The target is the chaperone modulatory protein CbpM from Coxiella burnetii.

Target sequence: MTKQIIKGIIIERSSPLKIDELSQAVHLRREIIIEMVEHRLIEPEGSSPTSWKFDNVCLKRAKIAASFYRDLEINMPGIAIALDLLDKIEHLEQRLRTLERFENQE

Starting nanobody, numbered sequentially along the chain: EVQLVESGGGLVQAGGSLRLSCAASGFVSSIYQFDWYRQAPGKQRVVVASIDKYGEIMYSNSVKGRFTISRDNAKNTVYLQMNSLKPEDTAVYYCAADVRLLFGDHEIYWGQGTQVTVSS

Predicted complex (target, then binder):
Amino acid sequence: MTKQIIKGIIIERSSPLKIDELSQAVHLRREIIIEMVEHRLIEPEGSSPTSWKFDNVCLKRAKIAASFYRDLEINMPGIAIALDLLDKIEHLEQRLRTLERFENQE
Amino acid sequence: EVQLVESGGGLVQAGGSLRLSCAASGFVSSIYQFDWYRQAPGKQRVVVASIDKYGEIMYSNSVKGRFTISRDNAKNTVYLQMNSLKPEDTAVYYCAADVRLLFGDHEIYWGQGTQVTVSS
């Protein structure tokens, strides 16, 4: 039996995106991406729009926000509420998974 | 992408204490939950403690009352204070970070592990 440590097993392979790359990926103007960050719909690393880097989490959130914005014509405050509710659902589901993990191994 | 580096492991006598640290770097704002796991020789890796971004904490029964998980958000570092150590606590301890994605998707990042050996 090998006791070697297993590292970095499963990783999303996308490089972090710059603002123009995210803009292209979600088909929205740069100004809309800036507005998403200002409303805290997505939280990039970096201090300014030119230095922002958007990871896979940001990309997935931006795709959902873009769908609400473009396809359902929901304004940014409404999208923020919708994403907050989705975050709460994910939090509760994660709490259930964590409880189950501790219970199943005991 | 998140990187995790554990430290603080070592050799300690039964009844002693150790404090493990796990420093996170990269896209740390995306981390939803930190876990400490351990893997004793010849056994499966098991979770011993978790702390989420809201401060909600869980412990396995085997460590409850002896171990304390905490985090320092300014340093993006998670700690495991291990008191009243027993030989049964001997294991490689791993830090894990759960980066939550919407709709049940998530990514888990692992540190390299740090050895804790408790002698009797």
């Amino acid at each position: 039996m090998t006791k070697q440590i297993i590292k970095g097993i499963i990783i999303e392979r996308s490089s972090p995106l710059k603002i123009d790359e995210l803009s292209q990926a979600v088909h929205l103007r740069r100004e809309i991406i800036i507005e998403m960050v200002e409303h805290r719909l997505i939280e990039p690393e970096g201090s300014s729009p030119t230095s922002w880097k958007f990871d896979n989490v940001c990309l997935k959130r931006a795709k959902i926000a873009a769908s609400f914005y473009r396809d359902l014509e929901i304004n940014m405050p409404g999208i923020a509420i919708a994403l907050d509710l989705l975050d709460k659902i994910e939090h509760l589901e994660q709490r259930l998974r964590t409880l189950e993990r501790f219970e199943n191994q005991e | 992408e998140v990187q995790l580096v554990e430290s603080g492991g070592g050799l300690v006598q039964a009844g002693g204490s150790l404090r493990l640290s796990c420093a996170a770097s990269g896209f740390v704002s995306s981390i939803y939950q930190f876990d400490w796991y351990r893997q004793a020789p010849g056994k499966q890796r098991v979770v011993v403690a978790s702390i989420d971004k809201y401060g909600e904490i869980m412990y396995s029964n085997s460590v409850k009352g002896r171990f304390t998980i905490s985090r320092d958000n300014a340093k993006n570092t998670v700690y495991l204070q291990m008191n009243s150590l027993k030989p049964e606590d001997t294991a490689v301890y791993y830090c894990a970070a759960d980066v939550r994605l919407l709709f049940g998707d998530h990514e888990i990042y692992w540190g390299q592990g740090t050895q804790v050996t408790v002698s009797s």

Every structure here was predicted, and every binding outcome was inferred from those predictions rather than measured.

The first candidate changed valine 28 to threonine, serine 30 to leucine and phenylalanine 103 to tyrosine. Predicted affinity was about the same, so the starting nanobody remained the working design. Leu30 gave up the serine's hydrogen bond to target Asp55 and its contact with Val57, while Tyr103 lay against target Ile64 and Leu86 just as phenylalanine had.

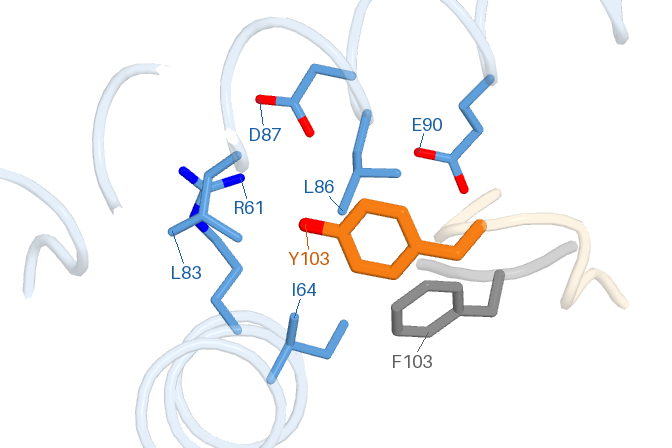
Phenylalanine 103 to tyrosine near target Ile64, Leu86 and Glu90, with the old side chain gray, the new one orange and target residues blue. These views use one predicted model apiece and draw its polar contacts as dashes; the text counts only contacts that most of the models share.

Swapping serine 30 to lysine, glutamine 33 to glutamate and methionine 58 to tyrosine lowered predicted affinity. Ser30 and Gln33 had hydrogen-bonded to target Asp55 and Thr98, respectively, and Met58 had covered target Thr98, Leu99 and Phe102. The new complex could not be placed reliably, leaving the cause unresolved.

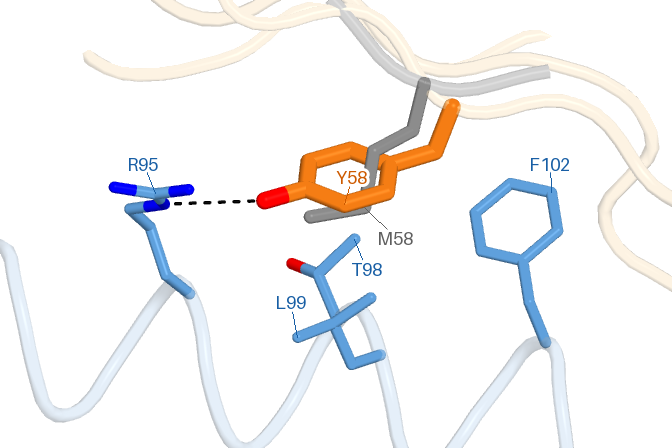
Methionine 58 to tyrosine, with target Thr98, Leu99 and Phe102.

The next candidate combined serine 30 to valine, glutamine 33 to leucine, aspartate 52 to asparagine and aspartate 98 to serine. Predicted affinity hardly moved. Asn52 gained a hydrogen bond to target Gln94 as position 98 lost one, and the new hydrophobic side chains at 30 and 33 only grazed the target. Nothing was kept.

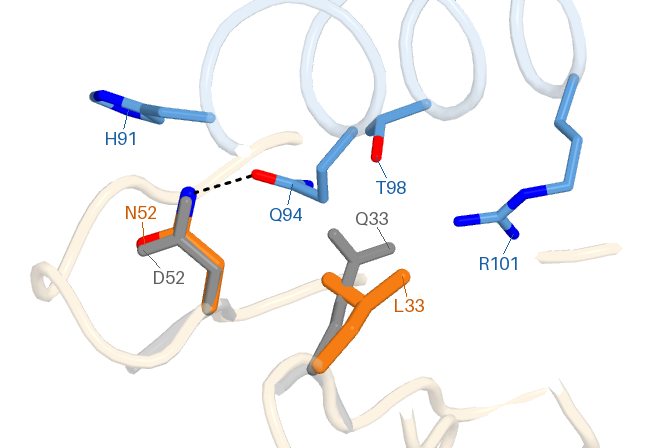
Glutamine 33 to leucine and aspartate 52 to asparagine near target Gln94 and Thr98, with the old binder overlaid on the new pose.

With glycine 26 to arginine, glycine 104 to asparagine and glutamate 107 to arginine, predicted affinity again stayed level, and the working design stood. Arg26 found no lasting partner. In CDR3, Asn104 hydrogen-bonded to target Glu93, and Arg107 reached target Ile6 but also approached target Lys60, where repulsion may have offset any gain.

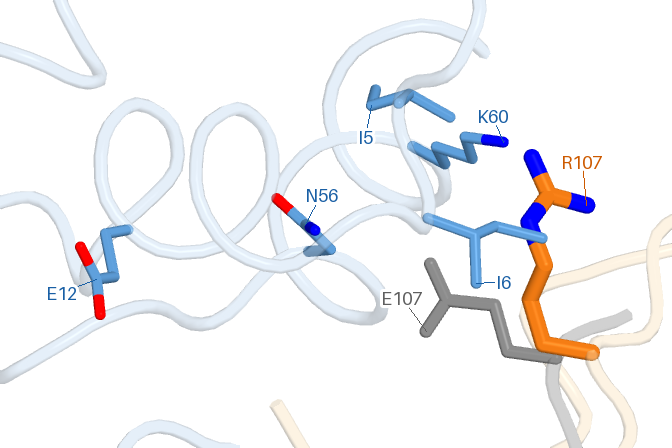
Glutamate 107 to arginine, with target Ile6, Asn56 and Lys60.

Three CDR2 swaps followed: aspartate 52 to asparagine, lysine 53 to serine and methionine 58 to lysine. Predicted affinity was slightly higher, and this became the working design. Asn52 settled against target Gln94, and Ser53 hydrogen-bonded to it through both backbone and side chain, where Lys53 had made no stable contact. Small polar groups plausibly suit that amide. Lys58 still lay on target Thr98 and Phe102, as lysine's long hydrocarbon stem allows. The pose also moved, and no single swap can take the credit.

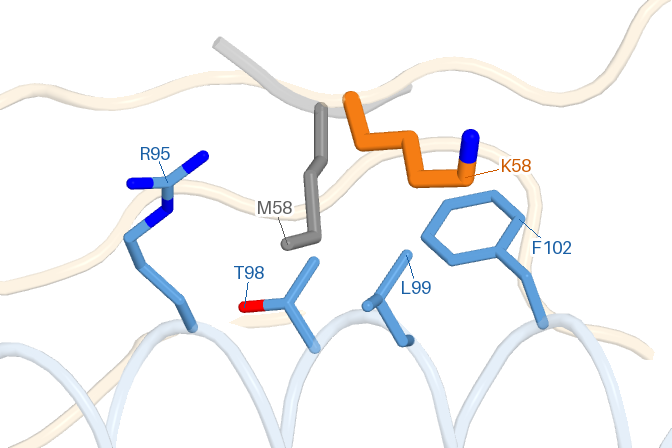
Methionine 58 to lysine, with target Thr98, Leu99 and Phe102.

Changing serine 30 to leucine, tyrosine 32 to lysine, phenylalanine 103 to tyrosine and isoleucine 108 to arginine left predicted affinity essentially unchanged. Leu30 and Lys32 made only glancing contacts, and neither ring at 103 engaged the target in these poses. Arg108 sat near the similarly charged target Arg101, and Ser53 lost its bonds to target Gln94. The swaps were dropped.

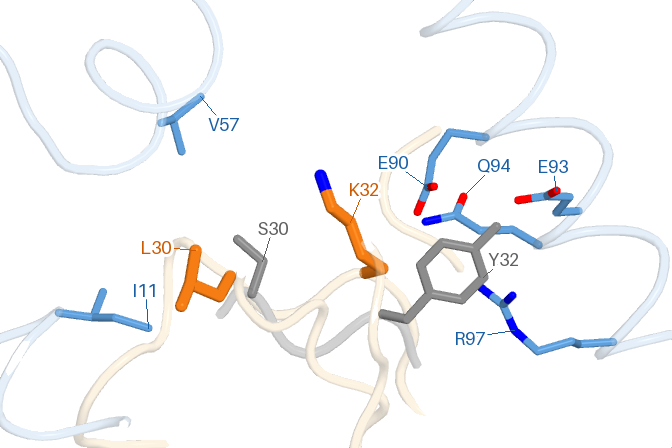
Tyrosine 32 to lysine and serine 30 to leucine, with target Ile11, Val57, Glu90 and Gln94.

Next came serine 29 to lysine, serine 50 to tyrosine and glutamate 56 to isoleucine. Predicted affinity was far lower, and no reliable pose emerged. Little Ser50 had rested against target Phe102, where a ring may not fit. Glu56 had hydrogen-bonded to target His91, which an isoleucine side chain cannot do. Either change could have contributed.

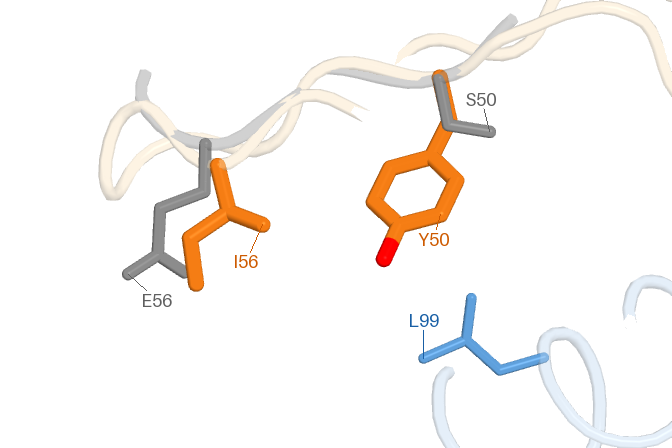
Glutamate 56 to isoleucine and serine 50 to tyrosine, with target Leu99 and the old binder overlaid on the new pose.

Asparagine 52 to threonine, lysine 58 to methionine and histidine 106 to proline made little difference to predicted affinity and were not retained. Thr52 let go of target Gln94, but Met58 still covered target Phe102, and Pro106 took over the contact with target Arg97. Positions 58 and 106 seemed to accept more than one way of packing.

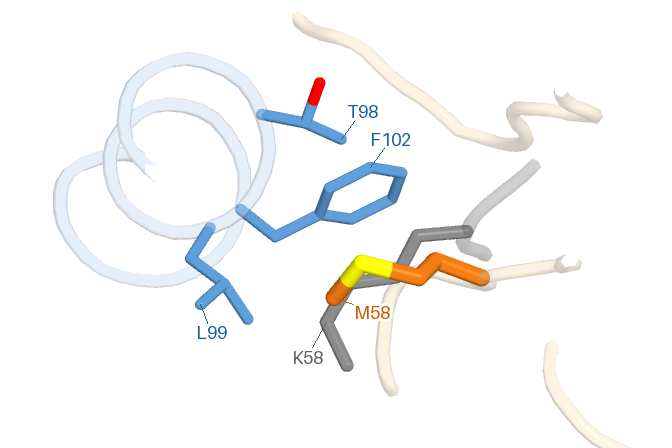
Lysine 58 to methionine, with target Thr98, Leu99 and Phe102.

Another candidate carried glycine 26 to glutamine, serine 50 to phenylalanine, lysine 58 to tyrosine and tyrosine 59 to methionine. Predicted affinity fell steeply. Ser50 and Lys58 had both touched target Phe102, so two new rings may have crowded that spot, although the complex was too uncertain to show it.

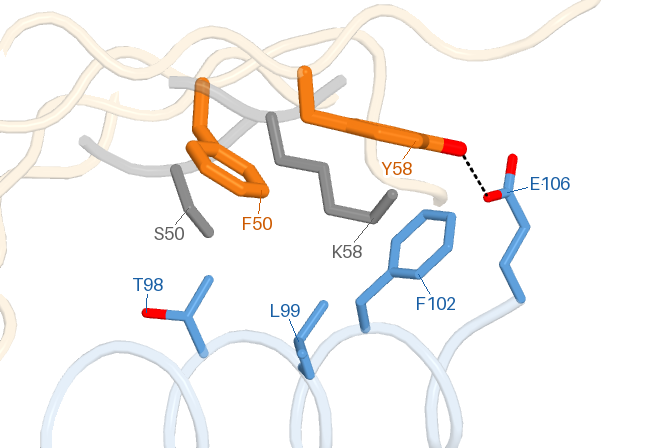
Lysine 58 to tyrosine and serine 50 to phenylalanine, with target Thr98, Leu99 and Phe102.

Serine 29 to asparagine, serine 50 to phenylalanine and aspartate 98 to serine also gave far lower predicted affinity, without a trustworthy pose. In the working design, Asp98 formed salt bridges with target Arg97 and Arg101, which neutral serine cannot replace. This was also the third steep fall with an aromatic residue at 50, suggesting a size limit, though that swap was never made alone.

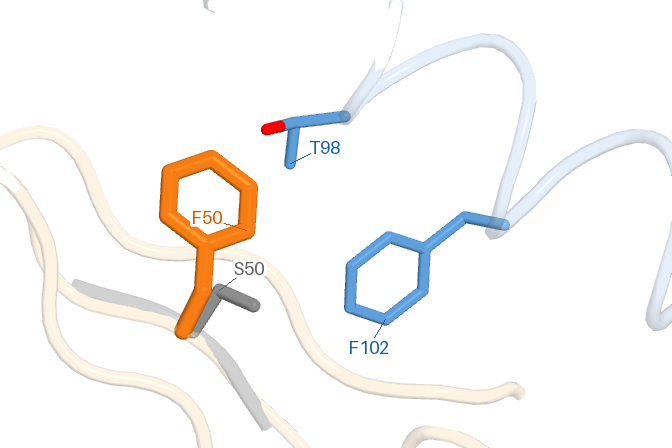
Serine 50 to phenylalanine, with target Thr98 and Phe102 and the old binder overlaid on the new pose.

After glycine 26 to glutamine, tyrosine 54 to glutamine and aspartate 98 to tyrosine, predicted affinity was lower. Tyr54 had lain against target His91 and Gln94 and hydrogen-bonded to the backbone of target Asp87, whereas Gln54 merely brushed the histidine. Tyr98 traded the salt bridges for a hydrogen bond to target Arg101. A new bond from Gln26 to target Arg13 apparently did not compensate.

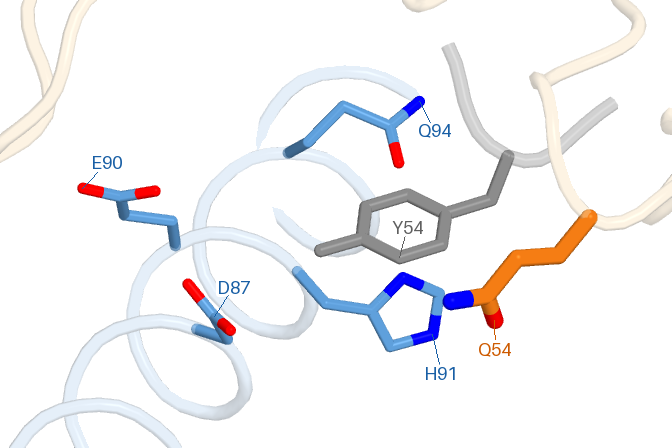
Tyrosine 54 to glutamine, with target Asp87, His91 and Gln94.

For phenylalanine 27 to leucine, tyrosine 32 to histidine, histidine 106 to glutamine and isoleucine 108 to aspartate, predicted affinity was probably lower. The new contacts looked reasonable: His32 bonded to target Gln94, and Gln106 and Asp108 both engaged target Arg97. However, position 27 moved from target Ile11 to Ser14, and Ser53 lost its bonds to target Gln94. These mixed changes do not clearly explain the result.

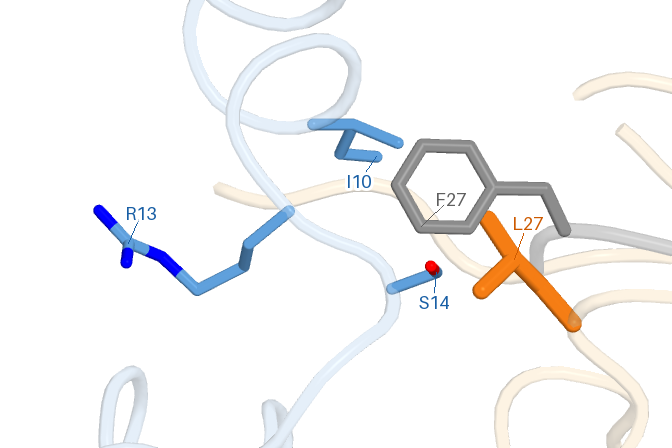
Phenylalanine 27 to leucine, with target Ile10, Arg13 and Ser14 and the old binder overlaid on the new pose.

Valine 28 to threonine, tyrosine 32 to lysine and histidine 106 to valine raised predicted affinity, and all three entered the working design. The pose held. Thr28 still skimmed target Glu12, and Val106 still rested on target Arg97. Lys32 kept the contact with target Glu90 and added Gln94. A positive charge near that glutamate may have helped, but Lys32 had earlier appeared with other partners and no overall gain.

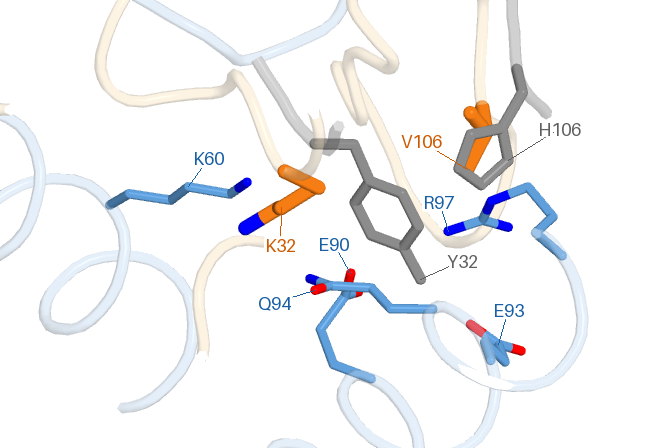
Tyrosine 32 to lysine and histidine 106 to valine, with target Glu90, Gln94 and Arg97.

The following candidate changed threonine 28 to isoleucine, lysine 32 to arginine, leucine 102 to glycine and isoleucine 108 to threonine. Its predicted affinity was lower. Arg32 formed a salt bridge with target Glu90 and Thr108 a hydrogen bond with target Arg101, but Gly102 lost the leucine's packing against target Ile9. Lost hydrophobic contact and a looser CDR3 may have outweighed the polar gains.

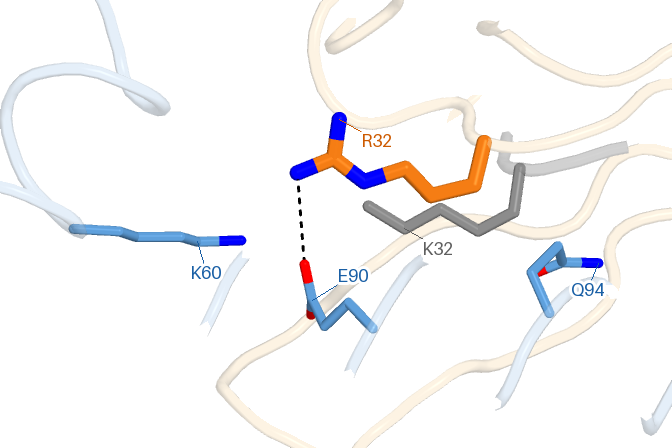
Lysine 32 to arginine, with target Lys60, Glu90 and Gln94.

Swapping serine 53 to aspartate, arginine 100 to glycine and glutamate 107 to aspartate sent predicted affinity far lower. Position 53 lost its hydrogen bonds to target Gln94, and position 100 its salt bridges to target Glu90 and Glu93. The binder shifted, leaving charged Asp107 against the hydrophobic target residues Ile9 and Ile11. Removing two polar anchors together may have been too costly.

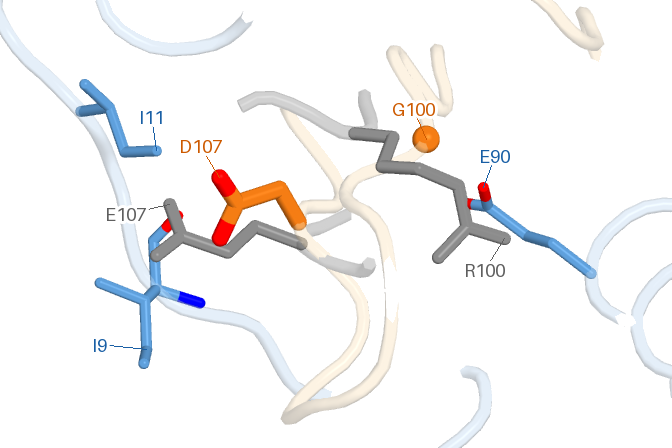
Arginine 100 to glycine and glutamate 107 to aspartate, with target Ile9, Ile11 and Glu90 and the old binder overlaid on the new pose.

A candidate confined to CDR3 changed arginine 100 to glycine, leucine 101 to glutamate, phenylalanine 103 to tyrosine and aspartate 105 to proline. Predicted affinity dropped. The salt bridges of Arg100 and the packing of Leu101 against target Lys7 and Ile10 gave way to backbone hydrogen bonds with target Arg97. Tyr103 reached target Ile89, while Pro105 made little contact and may have constrained the loop.

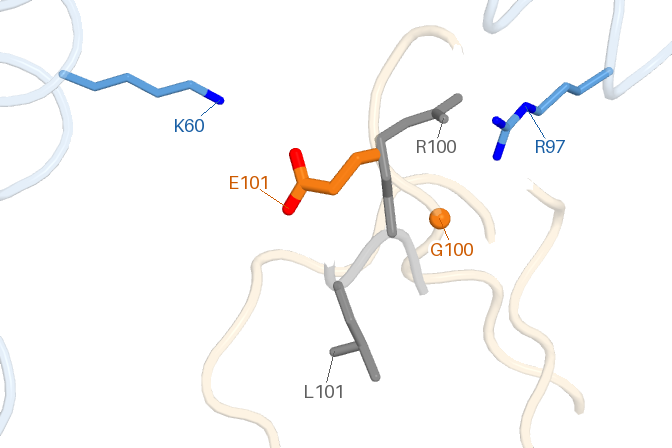
Arginine 100 to glycine and leucine 101 to glutamate, with target Lys60 and Arg97 and the old binder overlaid on the new pose.

Serine 30 to leucine was then combined with arginine 100 to glycine, leucine 101 to glutamate and phenylalanine 103 to tyrosine. Predicted affinity was higher, making this the working design. Leu30 packed against target Ile9 and Ile11, where serine had only brushed target Lys60, and Glu101 formed a salt bridge with that lysine. Unlike the disengaged phenylalanine, Tyr103 nestled among target Arg61, Ile64, Leu86 and Asp87, hydrogen-bonding to both charged residues. Gly100 had no stable contact but may have let the loop turn. This candidate differed from the preceding one only in having Leu30 and keeping Asp105, so one or both accounted for the reversal.

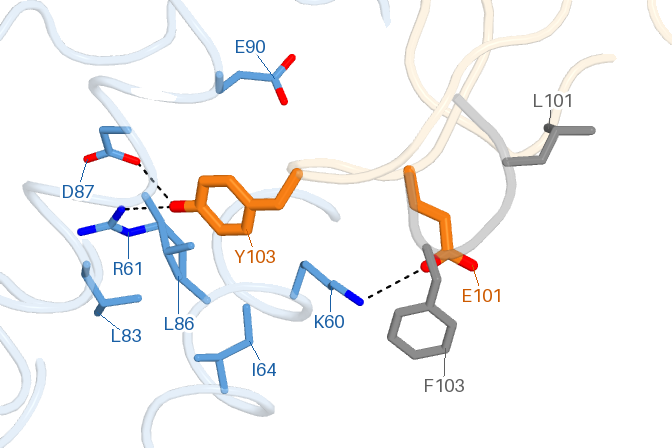
Phenylalanine 103 to tyrosine and leucine 101 to glutamate, with target Lys60, Arg61, Ile64, Leu86 and Asp87 and the old binder overlaid on the new pose.

That candidate was the best overall, with far higher predicted affinity than the start and an interface modelled with moderate confidence. It carried the new residues Thr28, Leu30, Lys32, Asn52, Ser53, Lys58, Gly100, Glu101, Tyr103 and Val106.

Final sequence: EVQLVESGGGLVQAGGSLRLSCAASGFTSLIKQFDWYRQAPGKQRVVVASINSYGEIKYSNSVKGRFTISRDNAKNTVYLQMNSLKPEDTAVYYCAADVGELYGDVEIYWGQGTQVTVSS

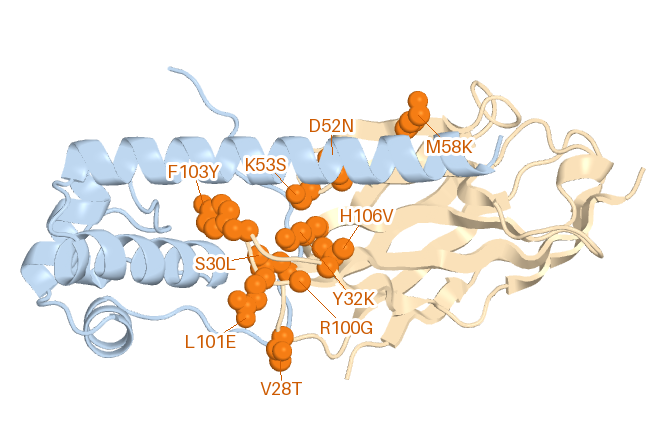
The whole final complex, with the target pale blue, the binder pale orange and side chains that differ from the start as orange spheres.

The predictions favor a binder that matches the changing chemistry along the target helix from Glu90 to Gln105. That means lysine at binder position 32 beside target Glu90, serine at 53 for target Gln94, tyrosine at 54 against target His91, and acidic residues at 56 and 98 for target Arg95, Arg97 and Arg101. Around target Phe102, they favor a small residue at 50 and a long, flexible one at 58, alongside framework Val47.

Elsewhere they favor hydrophobic side chains at binder positions 30 and 31 against the target's Ile9 to Ile11 loop, and a CDR3 with glutamate at 101 for target Lys60, leucine at 102 for packing, and tyrosine at 103 in the partly hydrophobic, partly charged site around target Ile64 and Asp87. Candidates with rings at 50 or 58, glycine at 102 or proline at 105 all had lower predicted affinity, as did those that gave up Tyr54 or Glu56. Because swaps always came in groups and the pose often moved, these preferences are best read as belonging to combinations of residues.